The target is a DUF3343 domain-containing protein from Tissierellia, possibly a single domain of it: MEFDCIITFDTMSYVLKFEKVLKQNNIKVQLKPVPREFSSSCGTCGAIYSEDLEKALSICKSEKIRYDEIFQLNK

The starting antibody Fv, numbered sequentially along each chain: VH: EVQLVQSGAEVKKPGESLKISCKGSGYNFVIGLIGWVRQMPGKGLEWMGIIDIILSDTRYSPSFQGQVTISADKSISTAYLQWSSLKASDTAMYYCARTNIKSGKSEFWGQGTLVTVSS VL: DIVMTQSPDSLAVSLGERATINCKSSQSLLDSDYQKNALAWYQQKPGQPPKLLIYWASTRASGVPDRFSGSGSGTDFTLTISSLQAEDVAVYYCQQLLSEPFTFGQGTKVEIK

A model of the two together, with the target as the first chain:
Amino acid sequence: MEFDCIITFDTMSYVLKFEKVLKQNNIKVQLKPVPREFSSSCGTCGAIYSEDLEKALSICKSEKIRYDEIFQLNK
Amino acid sequence: EVQLVQSGAEVKKPGESLKISCKGSGYNFVIGLIGWVRQMPGKGLEWMGIIDIILSDTRYSPSFQGQVTISADKSISTAYLQWSSLKASDTAMYYCARTNIKSGKSEFWGQGTLVTVSS
Amino acid sequence: DIVMTQSPDSLAVSLGERATINCKSSQSLLDSDYQKNALAWYQQKPGQPPKLLIYWASTRASGVPDRFSGSGSGTDFTLTISSLQAEDVAVYYCQQLLSEPFTFGQGTKVEIK
């Protein structure tokens, strides 16, 4: 299955922390360049599966990771 | 296009309950925050509280804590503001707004719901 | 709670002239993560919901005419309408977005002189 949800960040430090804590919680995540149609300050986003989005955002809240935008692909 | 459509005007008596709605369309409703704002007749804007839809996390201004309930039904893309017992001082215009998580800006607003509470 | 105080409460400005609205917060609105001031400006015309004009103190929202600009930092902020148009008659509100509750200023009514 391809990743179908993109979460953008304004800083590289937030996107790196995002990847780290999701992996620690056994959530599949891939850092990818932000697609050109979705602008972002850091140019890198986290790609995840949509079914993991609620858990991922819950972790962002508990870990104080400030994200920018969320895009669902193929919807 | 992003739209927030609120339920119609209400005329109520003190002590009655009320639940007003704010239905979102043109975006994925569960990804986002819905804020509620009160405007008493001839007065300014007052921030009431906010709900993070996907996390079901509701937070209130201290002035409104215990006075109203903010909730949502994800299945019909609708947020709610409700009173268990209305007071005459609840007479106001009530707006919902989609609030950005990063900046806090409220770029999209409902048309407002006028609530009139009189004996 | 962060108290937001606008001045003046009302002003009358001739068409084509500059209108200046001030907003002062009881504490700094600097967001240390983003290094931006968490302050928004809204316009509200009679019978309409508020419309976002400015966020992050100086960033214009999409579709907002260039005559609207925001400036300031820390505790002192300004909304400027460089050349007042008839459609700009409205009440203007600042809102701090640094910490909950996200309080508004009391509003400034702008009229044509």

No binder here has been made or tested; all structures and binding effects are predictions.

True or false: with heavy-chain K102S, in CDR-H3, the binder binds less well than the starting design? False; it is predicted to bind better. Lysine forms salt bridges with the target's D10 and D68. Serine gives these up but hydrogen-bonds to D10, still rests against D68, and adds a hydrogen bond from its backbone to the target's R66. An unfavorable approach between heavy-chain R59 and the target's K61 also disappears. A small polar residue may let the loop settle better than a long charged one. K102S is carried forward.

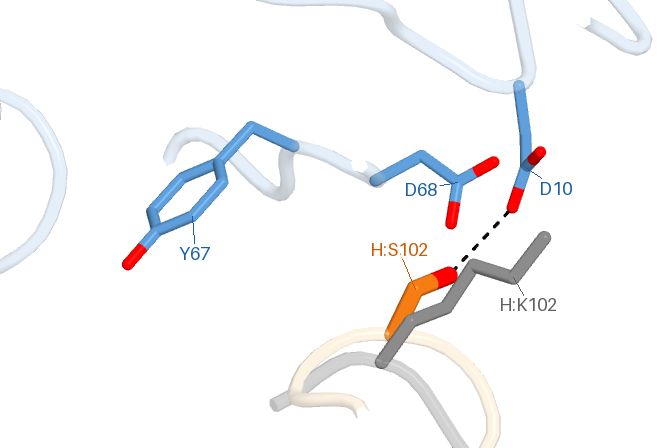
Heavy-chain K102S beside the target's D10, Y67 and D68, with the old side chain gray, the new one orange and target residues blue. Here and below, any dashes link polar atoms that lie close in one sampled model; the text follows the consensus of the predictions, so the two can differ.

Does heavy-chain S102Y leave binding better or worse than in the best design so far? Worse, by prediction. Tyrosine lies against the target's R66 and Y67 and hydrogen-bonds to the backbone of I65, but loses serine's bonds to D10 and R66. Its hydroxyl probably reaches too far to do the same job, so serine stays.

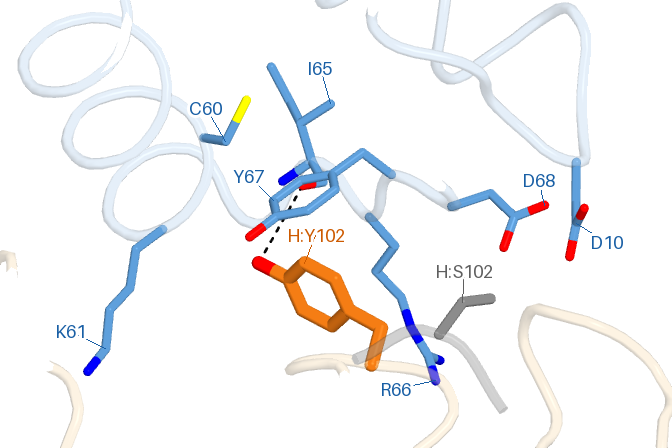
Heavy-chain S102Y with the target's D10, C60, K61 and I65 through D68.

What would you predict for target engagement after heavy-chain I31L, in CDR-H1? Probably no change. Isoleucine touches the target's L53, I70 and Q72, and leucine keeps the first two. With the same size and nonpolar character, it seems an adequate stand-in, but it brings no gain and is not kept.

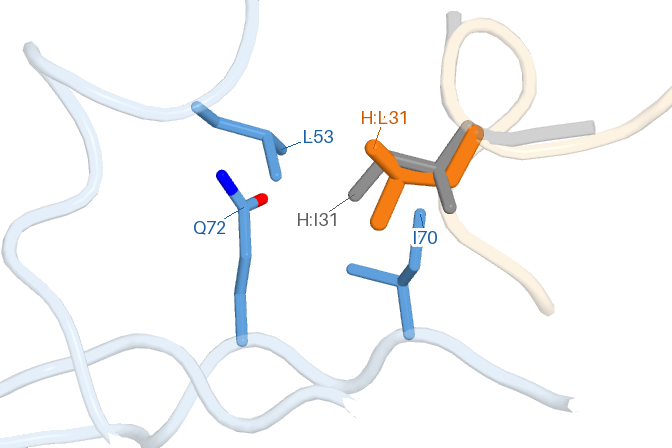
Heavy-chain I31L near the target's L53, I70 and Q72.

Would light-chain D33S, in CDR-L1, tighten or loosen the grip on the target? Loosen it, in the model. Aspartate hydrogen-bonds to the target's Y14 and pairs with its positively charged R66, whereas neutral serine only grazes these residues and T11. A new salt bridge between heavy-chain K74 and the target's E54 apparently cannot make up the loss. Aspartate stays.

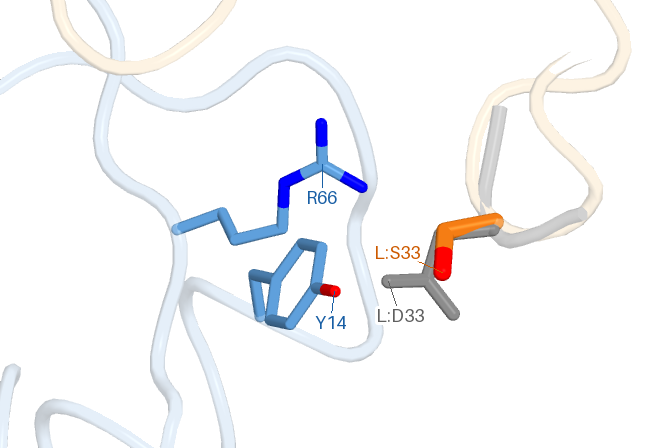
Light-chain D33S with the target's Y14 and R66.

Can you explain what heavy-chain N28T, in CDR-H1, does to binding? It is predicted to enhance it. Asparagine touches and hydrogen-bonds to the target's Q72. Threonine instead rests against the target's F38 and bonds to Q72 backbone to backbone. Heavy-chain V30 now packs against the target's I70 and makes a second backbone bond there, while heavy-chain I31 leaves L53 and I70. In the framework, heavy-chain K74 gains a salt bridge to the target's E54.

Threonine favors an extended backbone, which may help the loop line up along the target's strand. N28T joins K102S in the best design so far.

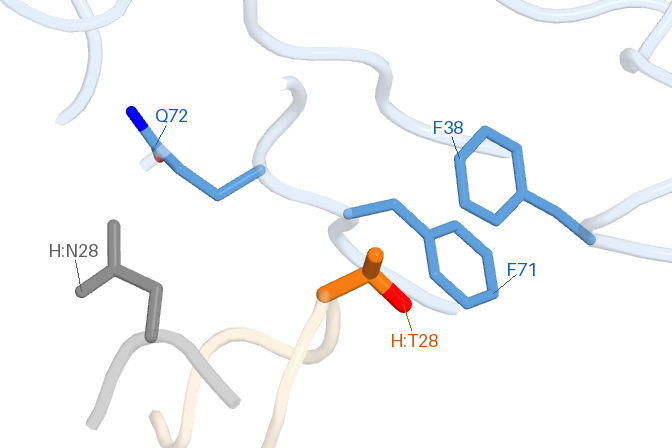
Heavy-chain N28T with the target's F38, F71 and Q72, the old binder laid onto the new pose.

True or false: with heavy-chain L55Y, in CDR-H2, the binder falls behind the best design so far? True; predicted binding is far weaker. Leucine nestles against L57, S58 and K61 on a target helix. Tyrosine hydrogen-bonds to the backbone of S58 and still touches K61, but loses L57. CDR-H1 also slips back toward its earlier contacts, losing both backbone bonds to the strand. The larger ring may disturb the seating of the whole binder, and leucine stays.

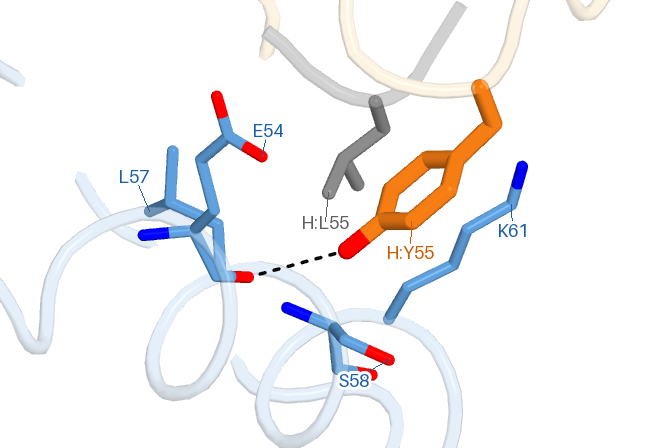
Heavy-chain L55Y beside the target's E54, L57, S58 and K61.

Is binding better or worse with heavy-chain F29V, in CDR-H1? Neither; the predictions are about equal. Phenylalanine covers the target's E69 and F71, while the smaller valine reaches only F71. Heavy-chain T28 also loses touch with the target's F38. Both lost contacts appear dispensable, but without a gain the design keeps phenylalanine.

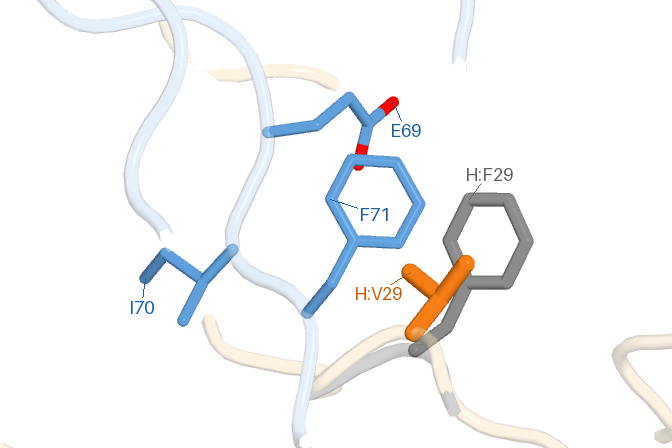
Heavy-chain F29V with the target's E69, I70 and F71.

What follows for engagement from heavy-chain N100L, in CDR-H3? No real change is predicted. Asparagine hydrogen-bonds to the target's D68 and E69 and to the backbone of D68; leucine merely leans on them. However, heavy-chain S102 gains hydrogen bonds to the target's D68 and the backbone of Y67, and heavy-chain I101 reaches its R66. These gains may offset the lost bonds and another loss of the F38 contact. Asparagine stays.

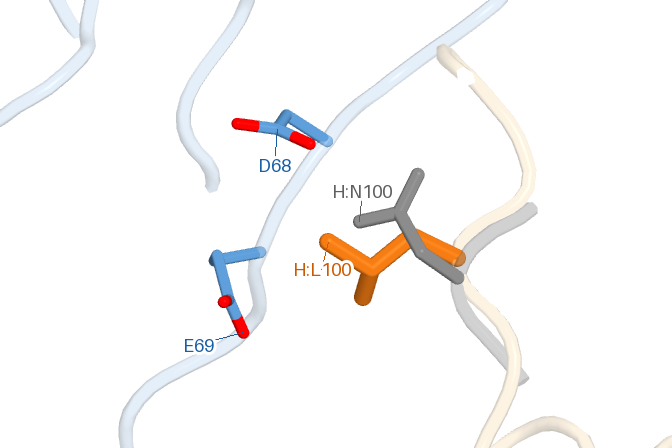
Heavy-chain N100L against the target's D68 and E69.

Would heavy-chain T28H tighten or loosen the hold? It is expected to loosen it. Histidine keeps the backbone bond to the target's Q72 but not the contact with F38, and heavy-chain V30 loses its backbone bond to the target's I70. Since the F38 contact has already vanished twice without evident cost, the broken strand pairing is the likelier cause. Threonine stays.

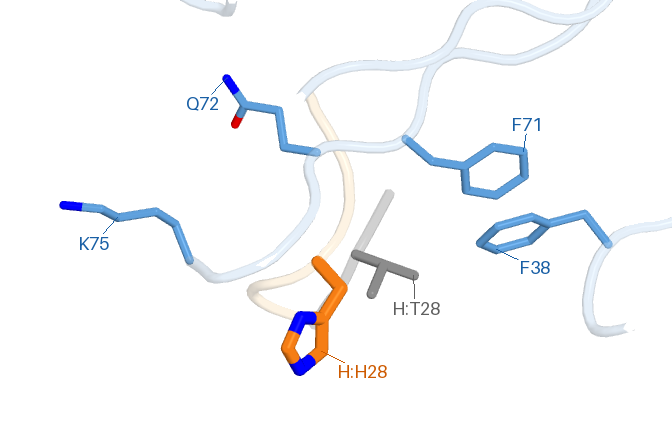
Heavy-chain T28H with the target's F38, F71, Q72 and K75.

How does heavy-chain R98Y, at the base of CDR-H3, affect binding? It impairs predicted binding. Arginine forms a salt bridge with the target's E69, while tyrosine finds no lasting contact. Heavy-chain E107 also ends up close to E69, so an attraction seems to give way to a repulsion. Arginine is retained.

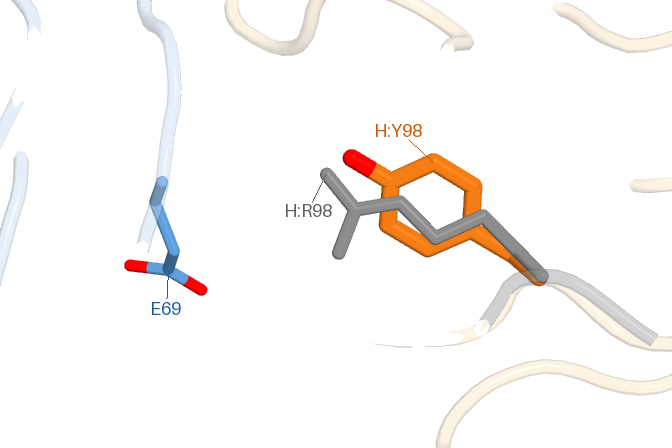
Heavy-chain R98Y and the target's E69.

True or false: heavy-chain F29Y makes the binder weaker than the best design so far? False; it is modelled to bind about as well. Tyrosine lies against the target's E69 and F71 just as phenylalanine does, and its hydroxyl adds no hydrogen bond to the target. The substitution is not kept.

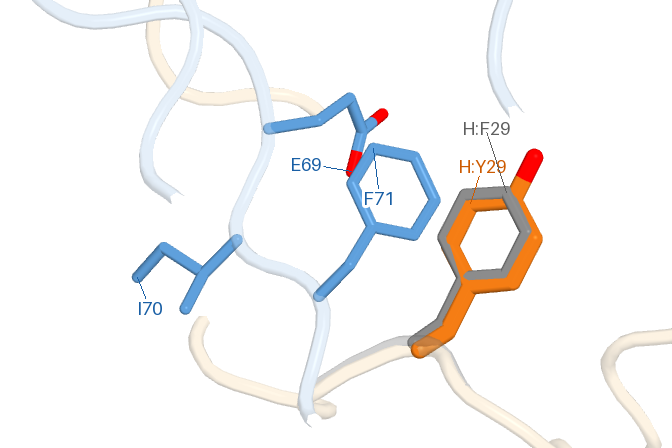
Heavy-chain F29Y beside the target's E69, I70 and F71.

Does heavy-chain F29I leave binding better or worse? Neither, as computed. Like valine, isoleucine gives up the target's E69 and keeps F71. All four residues seen here touch F71, suggesting that a nonpolar surface is enough, with or without a ring. Phenylalanine remains.

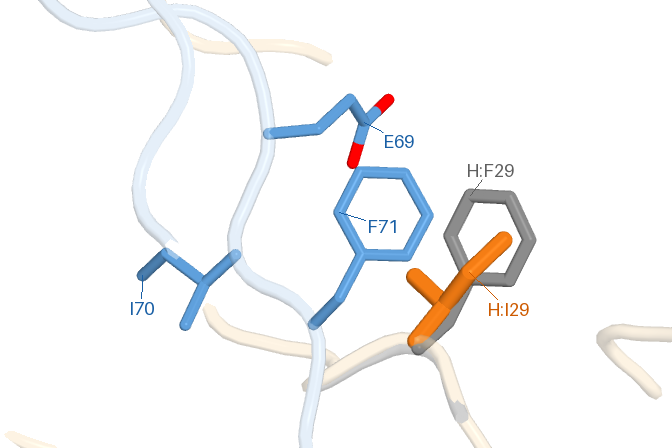
Heavy-chain F29I near the target's E69, I70 and F71.

What do you expect heavy-chain L55R to do to engagement? It is predicted to weaken it greatly. The variant yields no reliable bound arrangement, so its contacts cannot be read. Arginine would put a long, positive side chain where leucine meets the target's nonpolar L57 and positive K61. Together with tyrosine's result, this suggests a site suited to compact, nonpolar residues. Leucine stays.

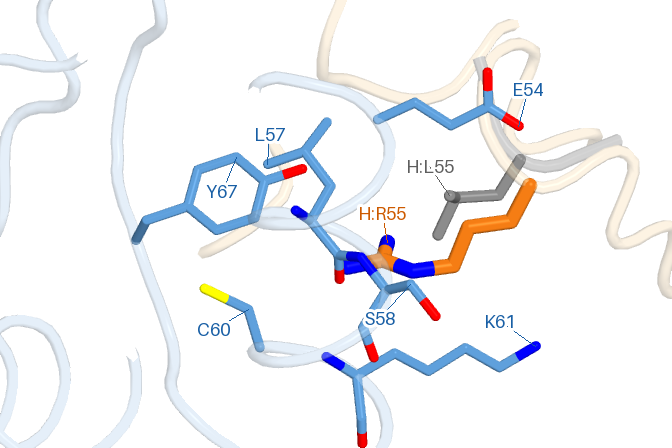
Heavy-chain L55R laid onto the earlier design's pose, with the target's E54, L57, S58, C60, K61 and Y67.

Would heavy-chain N100D tighten or loosen the grip? Loosen it sharply, the prediction says. Aspartate has nearly asparagine's shape, but trades its hydrogen bonds for a negative charge beside the target's acidic D68 and E69. Heavy-chain S102 gains a bond to D68, evidently too little to compensate. Leucine loses asparagine's bonds too and is tolerated, which points to charge repulsion as the problem. Asparagine stays.

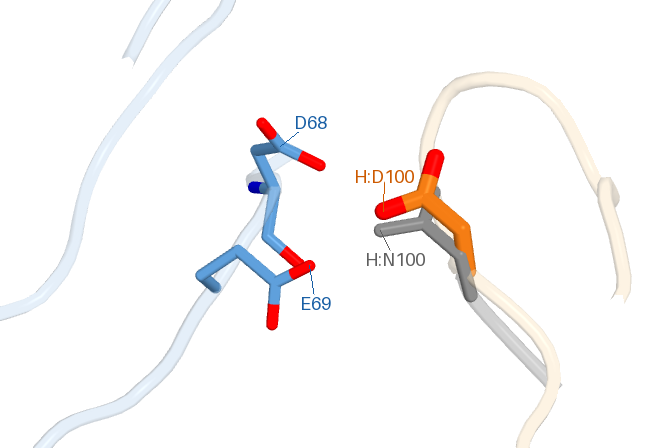
Heavy-chain N100D facing the target's D68 and E69.

What does heavy-chain I54D, in CDR-H2, do to binding? It severely impairs it in the model. Isoleucine rests on the target's E54 and L57; aspartate keeps only L57, and heavy-chain T28 loses the target's F38. A negative charge is probably costly against a leucine and near a glutamate. Isoleucine stays.

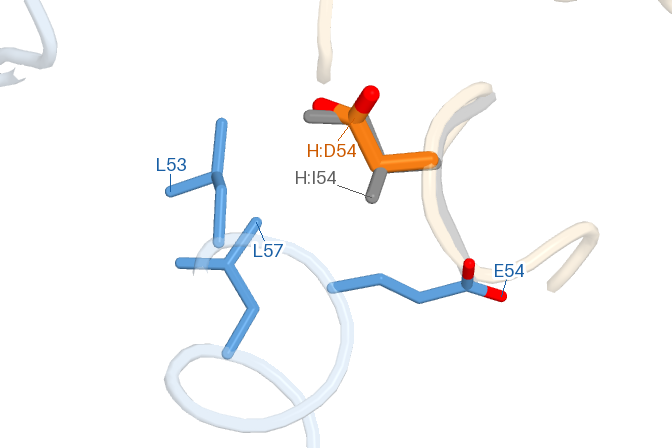
Heavy-chain I54D with the target's L53, E54 and L57.

True or false: with heavy-chain D57E, in CDR-H2, the binder no longer matches the best design so far? False; predicted binding is about the same. Glutamate preserves the salt bridge to the target's K61 and adds some packing against it, while light-chain D33 gains packing against the target's Y14. The charge seems to matter more than the length, and aspartate is retained.

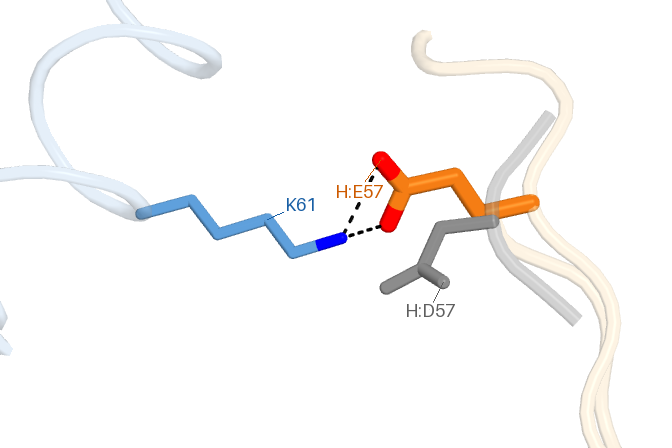
Heavy-chain D57E and the target's K61.

The best design overall carries heavy-chain N28T+K102S. It is predicted to bind far better than the start, with moderate confidence in the modelled interface.

Its sequence is: VH: EVQLVQSGAEVKKPGESLKISCKGSGYTFVIGLIGWVRQMPGKGLEWMGIIDIILSDTRYSPSFQGQVTISADKSISTAYLQWSSLKASDTAMYYCARTNISSGKSEFWGQGTLVTVSS VL: DIVMTQSPDSLAVSLGERATINCKSSQSLLDSDYQKNALAWYQQKPGQPPKLLIYWASTRASGVPDRFSGSGSGTDFTLTISSLQAEDVAVYYCQQLLSEPFTFGQGTKVEIK

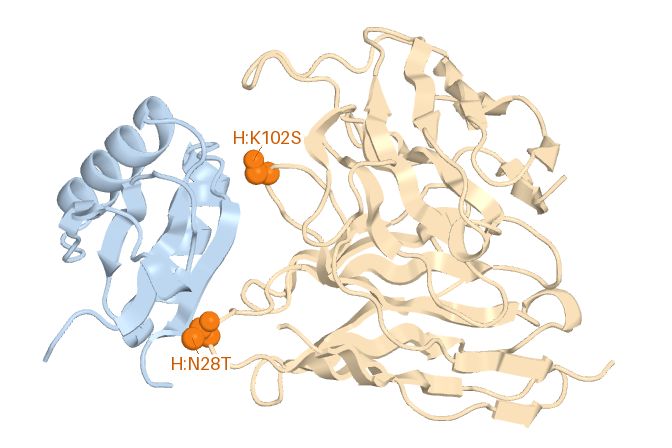
The final complex, with the target pale blue, the binder pale orange and side chains that differ from the start as orange spheres.

Along the target's I70 to Q72 strand, the predictions favor backbone pairing with CDR-H1, best supported by threonine at heavy-chain 28, with latitude for hydrophobic residues at heavy-chain 29. Against the helix around the target's L57, they favor compact nonpolar side chains at heavy-chain 54 and 55, and either acid at heavy-chain 57 to meet K61.

Around the target's acidic D10, D68 and E69, the predictions favor arginine at heavy-chain 98, an uncharged residue at heavy-chain 100 and a small polar one at heavy-chain 102. The target's R66 and Y14 are well served by aspartate at light-chain 33, with light-chain D31 and Y34 also contacting R66.

The predictions argue most strongly against aspartate at heavy-chain 54 or 100 and bulky or positive residues at heavy-chain 55. They also discourage large rings at heavy-chain 28 or 102 and removing the charge at heavy-chain 98 or light-chain 33.